A surface crowded with charges of both signs is an awkward thing to bind, because a side chain that attracts one residue may repel its neighbour. The target here, a DUF5655 domain-containing protein from Candidatus Marsarchaeota group 1, presented such a surface, with arginines and glutamates side by side on its strands and more polar groups in its loops. The binder was a helical minibinder of 82 residues. All structures and binding outcomes were computed, and none was measured.

Target sequence: MSVVFDRLPEEKKKLVSQIRAAIMELDKDILEQVRPHRIVYSKGFAMRDFAELVLERGKVVLRTLSRNYTKTIEIRSAEDIEKALQEAKSALLFV

Starting binder: NLEDEVFEKVKKIVEEDDDKLYEEAGKILKKVPKEDLEKVYEFFEKRRDEAAKIISNSEEIFQLFRVLEAIVILLADALDEQ

Predicted structure:
């Protein structure tokens, strides 16, 4: 887990672990890069980023980065993980 | 003003490497006084969100978004440390 996420309360760390695992299940060709300030996801040969996990003002956020599809989901609970996963799935289709 | 001065420096960042991008952004932001962090954050959060709305229009907008995102993330981290 990146240094930024290490500071989170345990319940939020569990949410981060859950969404990380769920994203990696979407496609076998997804690459996860853990950086000091965010976790970023790319797919395939082109290595184009399609999503990121960031900490913004204490909030865990998934942001999609695909062309024509940029969404932001705050992850507060397991319900939000489902929403974030749907957006990541959609962003992955535009890679 | 301060926000505009920081923005002009931020716009000059051209880095494909994510680690170098965050390093260069960090150097610029270290010069922002602590009492100004909140207003500078709000300025860049708005510009980041505006760029995101048109991110597909050009590669130049995508690259600007990358830089703005790095700035917002670093500012948010700095504000959390206070």
């Amino acid at each position: 887990m990146s240094v930024v996420f290490d500071r989170l309360p345990e319940e939020k760390k569990k949410l981060v672990s859950q969404i990380r695992a769920a994203i990696m299940e979407l496609d076998k060709d997804i690459l996860e890069q853990v950086r000091p300030h965010r976790i970023v996801y790319s797919k395939g040969f082109a290595m184009r980023d399609f999503a990121e996990l960031v900490l913004e003002r204490g909030k865990v956020v998934l942001r999609t980065l695909s062309r024509n599809y940029t969404k932001t989901i705050e992850i507060r609970s397991a319900e939000d993980i489902e929403k974030a996963l749907q957006e990541a799935k959609s962003a992955l289709l535009f890679v | 003003n301060l926000e505009d001065e920081v923005f002009e420096k931020v716009k000059k960042i051209v880095e494909e490497d994510d680690d170098k991008l965050y390093e260069e952004a960090g150097k610029i932001l270290k010069k922002v006084p602590k009492e100004d962090l909140e207003k500078v954050y709000e300025f860049f959060e708005k510009r980041r969100d505006e760029a995101a709305k048109i991110i597909s229009n050009s590669e130049e907008i995508f690259q600007l978004f990358r830089v703005l995102e790095a700035i917002v993330i670093l500012l948010a981290d700095a504000l959390d440390e206070q």

Each variant was built on the reference, the best design so far. Mutations always refer to the binder.

The first variant, Y41Q, R48D and L74H, was predicted to bind far more weakly than the reference. In helix 3, Y41 had rested against the target's R57, and R48 had formed a salt bridge with the target's E56. In helix 4, L74 had covered the target's H37. Aspartate at 48 would turn attraction into repulsion, but the variant had no reliable pose, and no single mutation could be blamed.

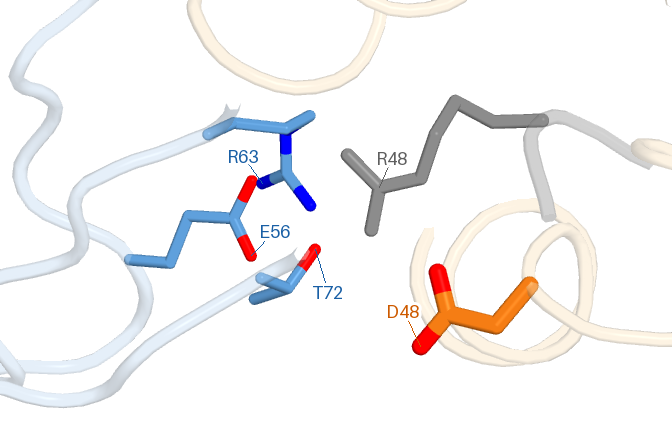
R48D near the target's E56 and R63, with the variant laid onto the earlier pose (old side chain gray, new orange, target residues blue). Throughout, dashed lines are the polar contacts of just the one model drawn; the description keeps to bonds found in a majority of the models.

According to the prediction, V14A with I73T bound far worse. The binder's loop residue V14 had made no lasting target contact, while its I73, in helix 4, had packed against the target's H37 and V54. Both mutations removed hydrophobic bulk, but without a dependable model of the complex their effects could not be separated.

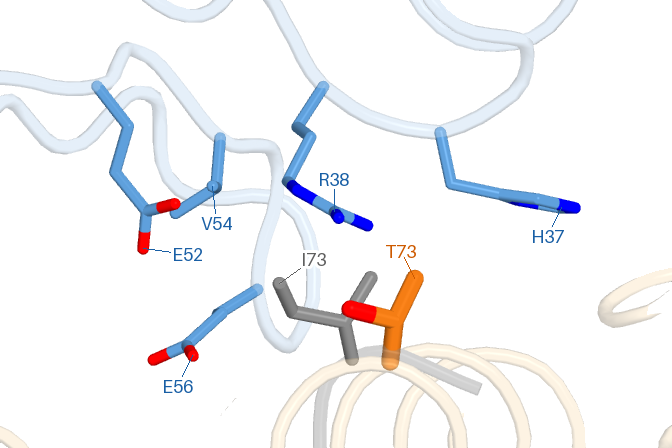
I73T beside the target's H37 and V54.

For E69N, computed binding was stronger, and this variant became the reference. The helix 4 glutamate had paired with the target's R63, but also sat close to the target's acidic E52 and E56. Asparagine hydrogen-bonded to both E52 and R63. A neutral amide can donate and accept hydrogen bonds, so it probably kept a useful link while relieving the repulsion.

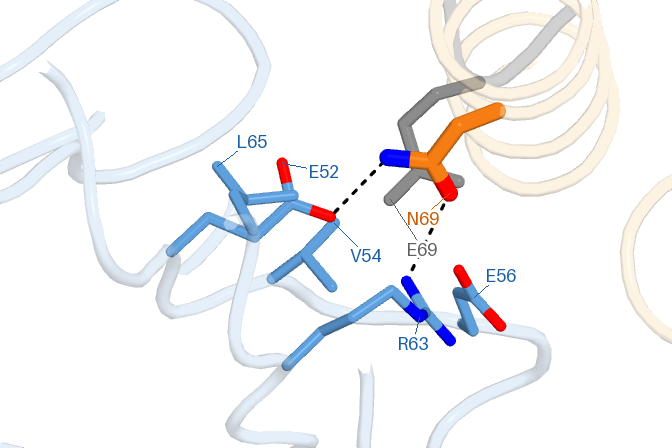
E69N among the target's E52, E56 and R63.

With D19Q, Y22Q and Y41T, the modelled grip was much looser. In helix 2, the binder's residue 19 lost its salt bridge to the target's R35, and residue 22 gave up packing and hydrogen bonding with the target's R38, merely brushing H37. The binder's T41 hardly reached the target's R57. New contacts elsewhere apparently could not replace this hold on the arginines.

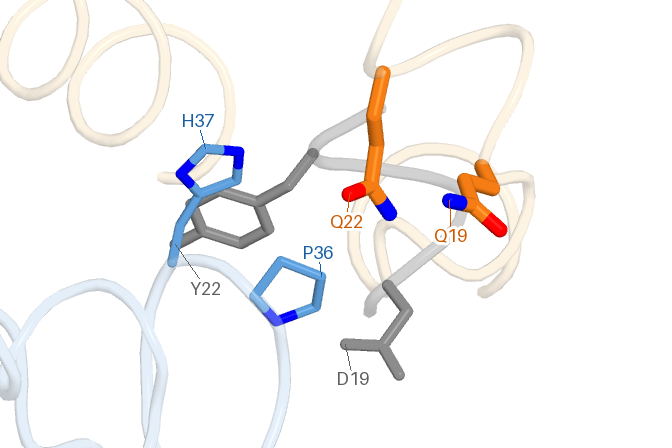
Y22Q and D19Q near the target's P36 and H37, with the old binder laid onto the new pose.

D18V, I73T and E81D together likely made a far weaker binder. D18, in helix 2, had paired with the target's R38, although near the like-charged D49. The binder's I73 had leaned on the target's V54, and its E81 had only grazed the target's R7. Valine cannot form a salt bridge, a plausible cost, but no trustworthy pose emerged to confirm it.

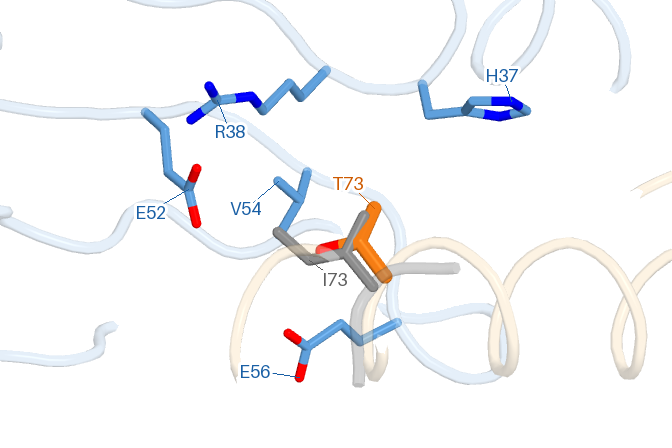
I73T with the target's H37, R38 and V54.

The I73T and A76S variant was predicted to bind more tightly, and both mutations were carried forward. Residue 73 exchanged packing on the target's V54 for packing on H37. Further along helix 4, S76 stayed against the target's E56 and added a hydrogen bond to the backbone of R57, which alanine's methyl group cannot make. That bond may have helped, though neither mutation was tested alone. Threonine at 73 was evidently acceptable in this setting, despite appearing in two poorer variants.

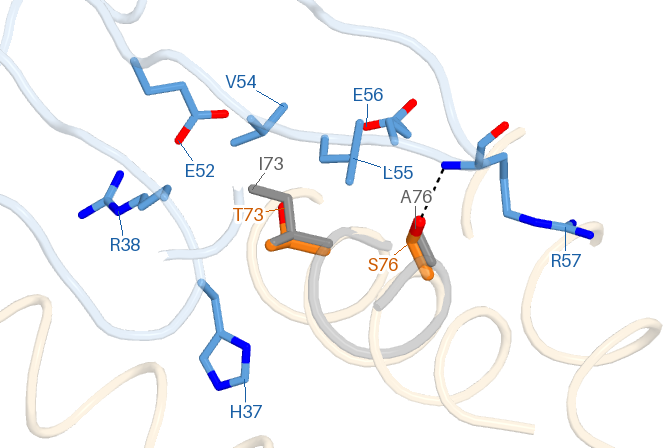
A76S and I73T facing the target's H37, V54, E56 and R57.

In the prediction, D19F, I55L and L79F bound far worse than the new reference. The binder's F19 lay against the target's R35 and P36, replacing the salt bridge to R35. Its L55, in helix 3, packed against the target's N68 and T70, while the binder's N57 lost a hydrogen bond to N68. F79, in helix 4, kept leucine's contact with the target's R57. Added packing seemed a poor exchange for the polar bonds.

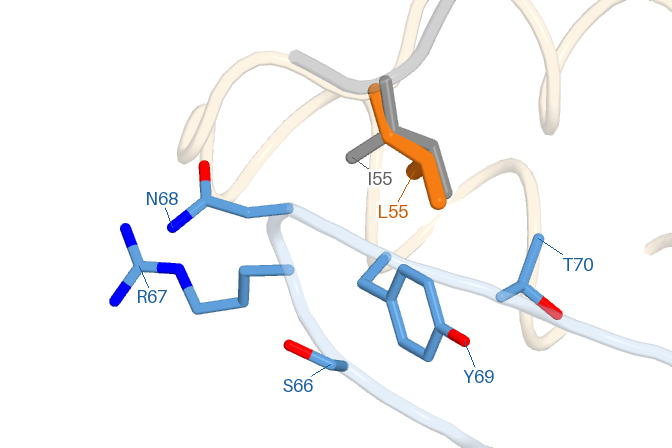
I55L beside the target's R67, N68 and T70.

Computed binding rose with K34P, A52S and I55A, all in helix 3, and this variant became the reference. Position 34 made no persistent target contact before or after, and position 55 still only skimmed the target's R67 and T70. Whereas A52 had scarcely met T70, S52 hydrogen-bonded to it through both side chain and backbone. The binder's S56 also gained a backbone hydrogen bond to the target's R67, while its N57 let go of N68. Serine at 52 offered the most visible explanation, but was not isolated.

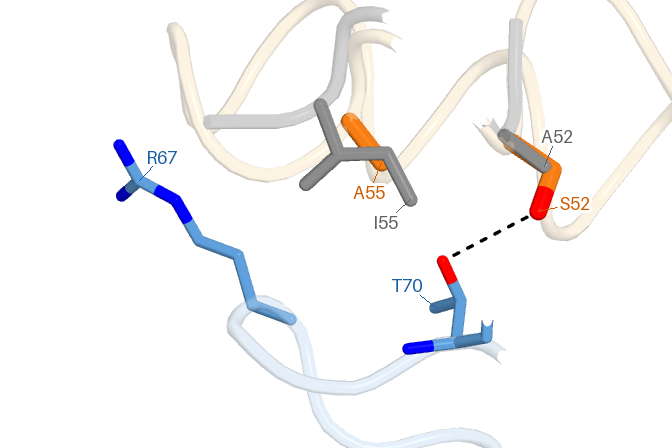
A52S and I55A next to the target's R67 and T70.

E81D left the modelled grip about the same, so the reference stayed. At the end of helix 4, the glutamate had no stable partner, whereas aspartate formed a salt bridge with the target's R7. An ion pair at a chain end may gain little over contact with water.

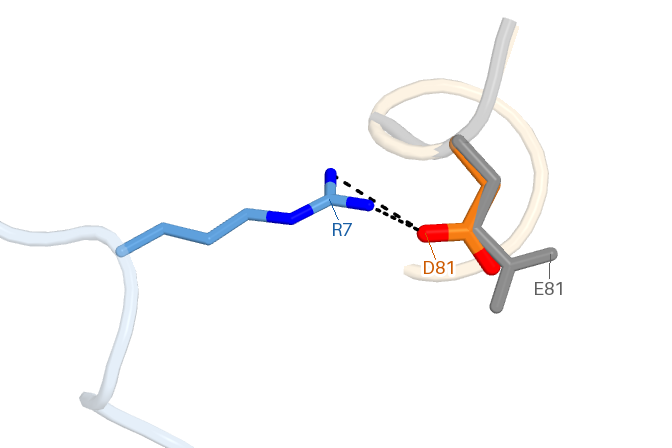
E81D and the target's R7.

R48M likely made a far looser binder, with no credible pose. The binder's arginine had paired with the target's E56, despite lying near the positive R63. Methionine is also long but has no charge, so this single mutation suggested that the salt bridge outweighed the nearby repulsion.

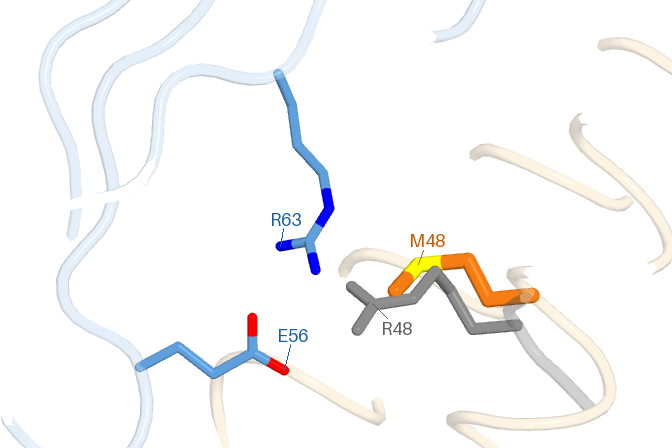
R48M near the target's E56 and R63.

For L74V with L79Y, the predicted verdict was much weaker binding. The binder's V74 still touched the target's H37, and its Y79 still met the target's R57. Farther away, the binder's S52 lost a hydrogen bond to the target's T70. Changed bulk might have shifted the fit, but the local contacts did not explain so large a drop.

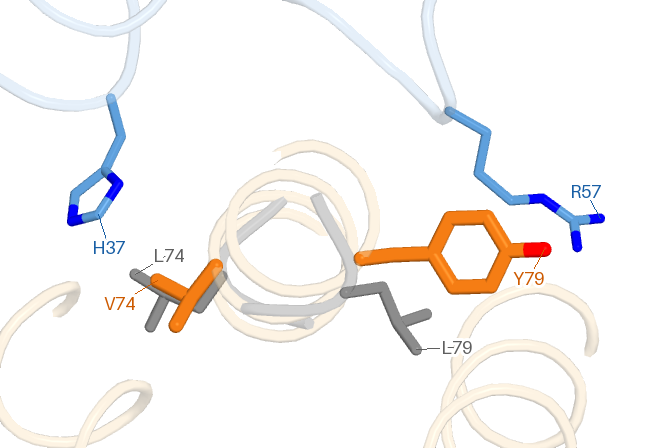
L74V and L79Y with the target's H37 and R57.

According to the prediction, F62Y bound about as well as the reference and was not kept. This helix 4 ring had lain across the target's L65, S66 and R67. Tyrosine preserved that packing, reached the target's T70 and hydrogen-bonded to the L65 backbone. Its hydroxyl perhaps only recovered the cost of leaving water.

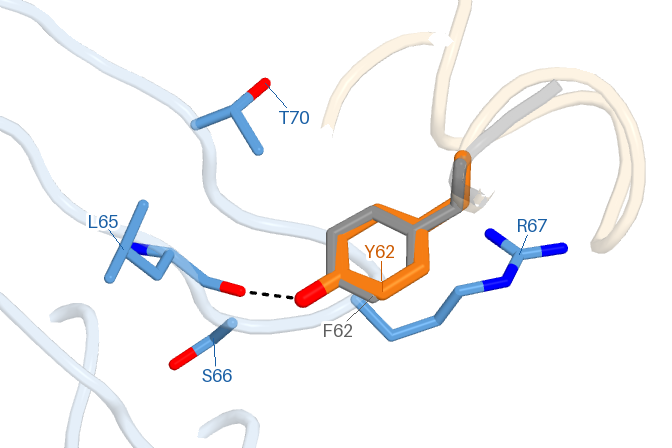
F62Y against the target's L65, S66, R67 and T70.

Computed binding for E16K, S52A and F65K fell far below that of the reference. Reversing the charge of the binder's loop residue 16 removed a salt bridge to the target's R48. A52 lost serine's bonds to the target's T70, and K65, in helix 4, barely reached T70, where phenylalanine had covered both it and the target's L65. The binder's N69 also lost its hydrogen bonds, so the damage could have had several sources.

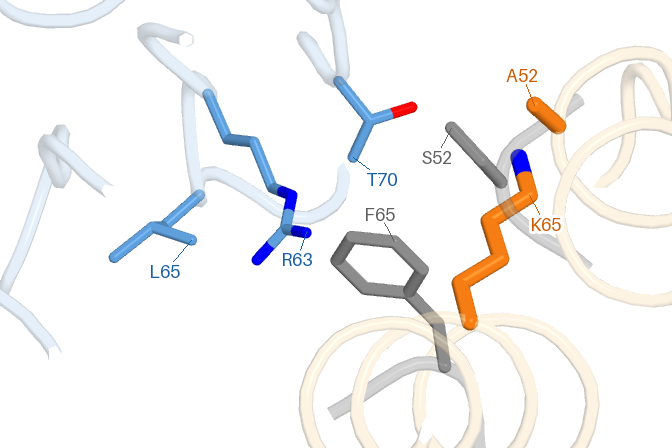
F65K and S52A near the target's R63, L65 and T70.

With S52E and N69H, the modelled hold was much weaker. The binder's E52 left the target's T70 for a salt bridge with R63 and a hydrogen bond to T72. Its H69 still bonded to the target's E52 but only packed against R63, and its F65 slipped off T70. The larger side chains plausibly disrupted a network suited to small ones.

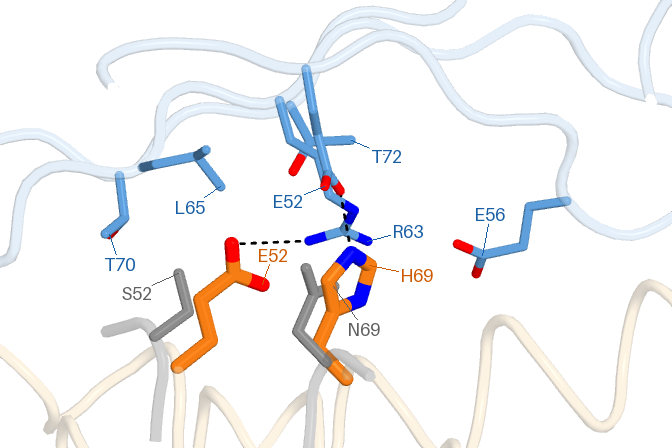
N69H and S52E among the target's E52, R63, T70 and T72.

E35K, S52A and F65K likely made a weaker binder. Position 35, in helix 3, had no regular target contact in either form. The binder's residues 52 and 65 again lost their hold on the target's T70 and L65. This drop was smaller than when E16K accompanied the same pair, hinting that the binder's E16 was useful, although the two backgrounds also differed at 35.

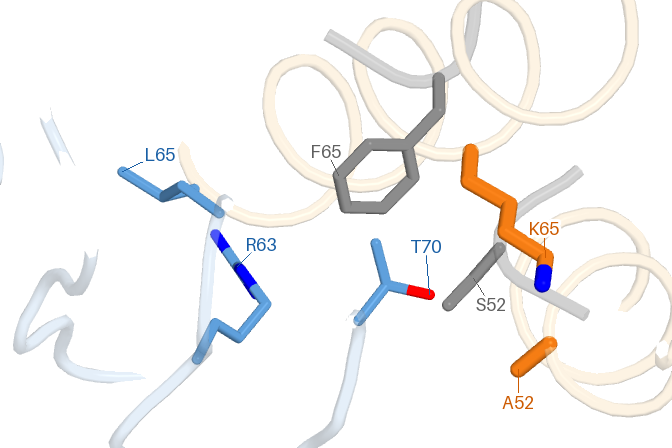
F65K and S52A beside the target's L65 and T70.

The S52P and D80E variant was predicted to bind far more weakly. Proline, which has neither a hydroxyl nor a backbone NH and tends to distort helices, lost contact with the target's T70. In helix 4, residue 80 traded a backbone hydrogen bond to the target's R7 for a salt bridge with R57. The binder's S56 also released the target's R67. Proline was the likelier cause, but was not tested alone.

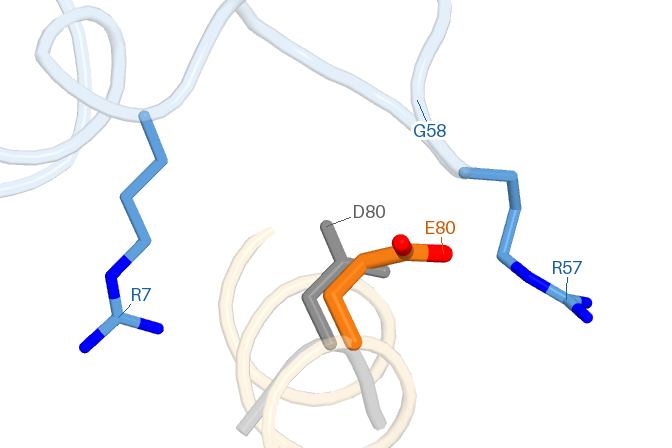
D80E with the target's R7, R57 and G58.

The best design overall carried K34P, A52S, I55A, E69N, I73T and A76S. It was predicted to bind far better than the start, with a confidently modelled interface.

Final binder: NLEDEVFEKVKKIVEEDDDKLYEEAGKILKKVPPEDLEKVYEFFEKRRDEASKIASNSEEIFQLFRVLNAIVTLLSDALDEQ

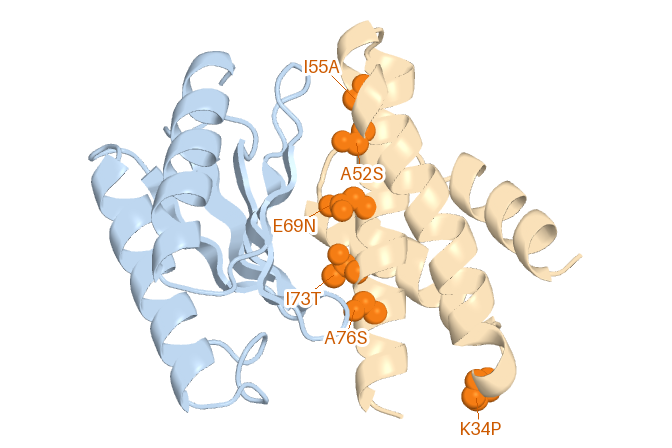
The final complex, with the target pale blue, the binder pale orange and side chains that differ from the start as orange spheres.

The predictions favored small polar side chains where the target offered closely spaced hydrogen-bond partners: serine at binder position 52 for the target's T70, asparagine at 69 between its E52 and R63, and serine at 76 for its R57 backbone. They also favored the binder's R48 opposite the target's E56, and acids at 16, 18 and 19 facing the target's R48, R38 and R35. Packing came from the binder's Y22 and Y41 on target arginines, its rings at 62 and 65 around the target's L65, its T73 and L74 on the target's H37, and its L79 on the target's R57.

The clearest things to avoid were an acid at 69 and loss of the arginine at 48. Variants that replaced S52, removed those acids or put an aromatic ring at 79 also scored poorly, though always with other mutations present. Extra contacts alone, as at 62 and 81, brought no predicted gain.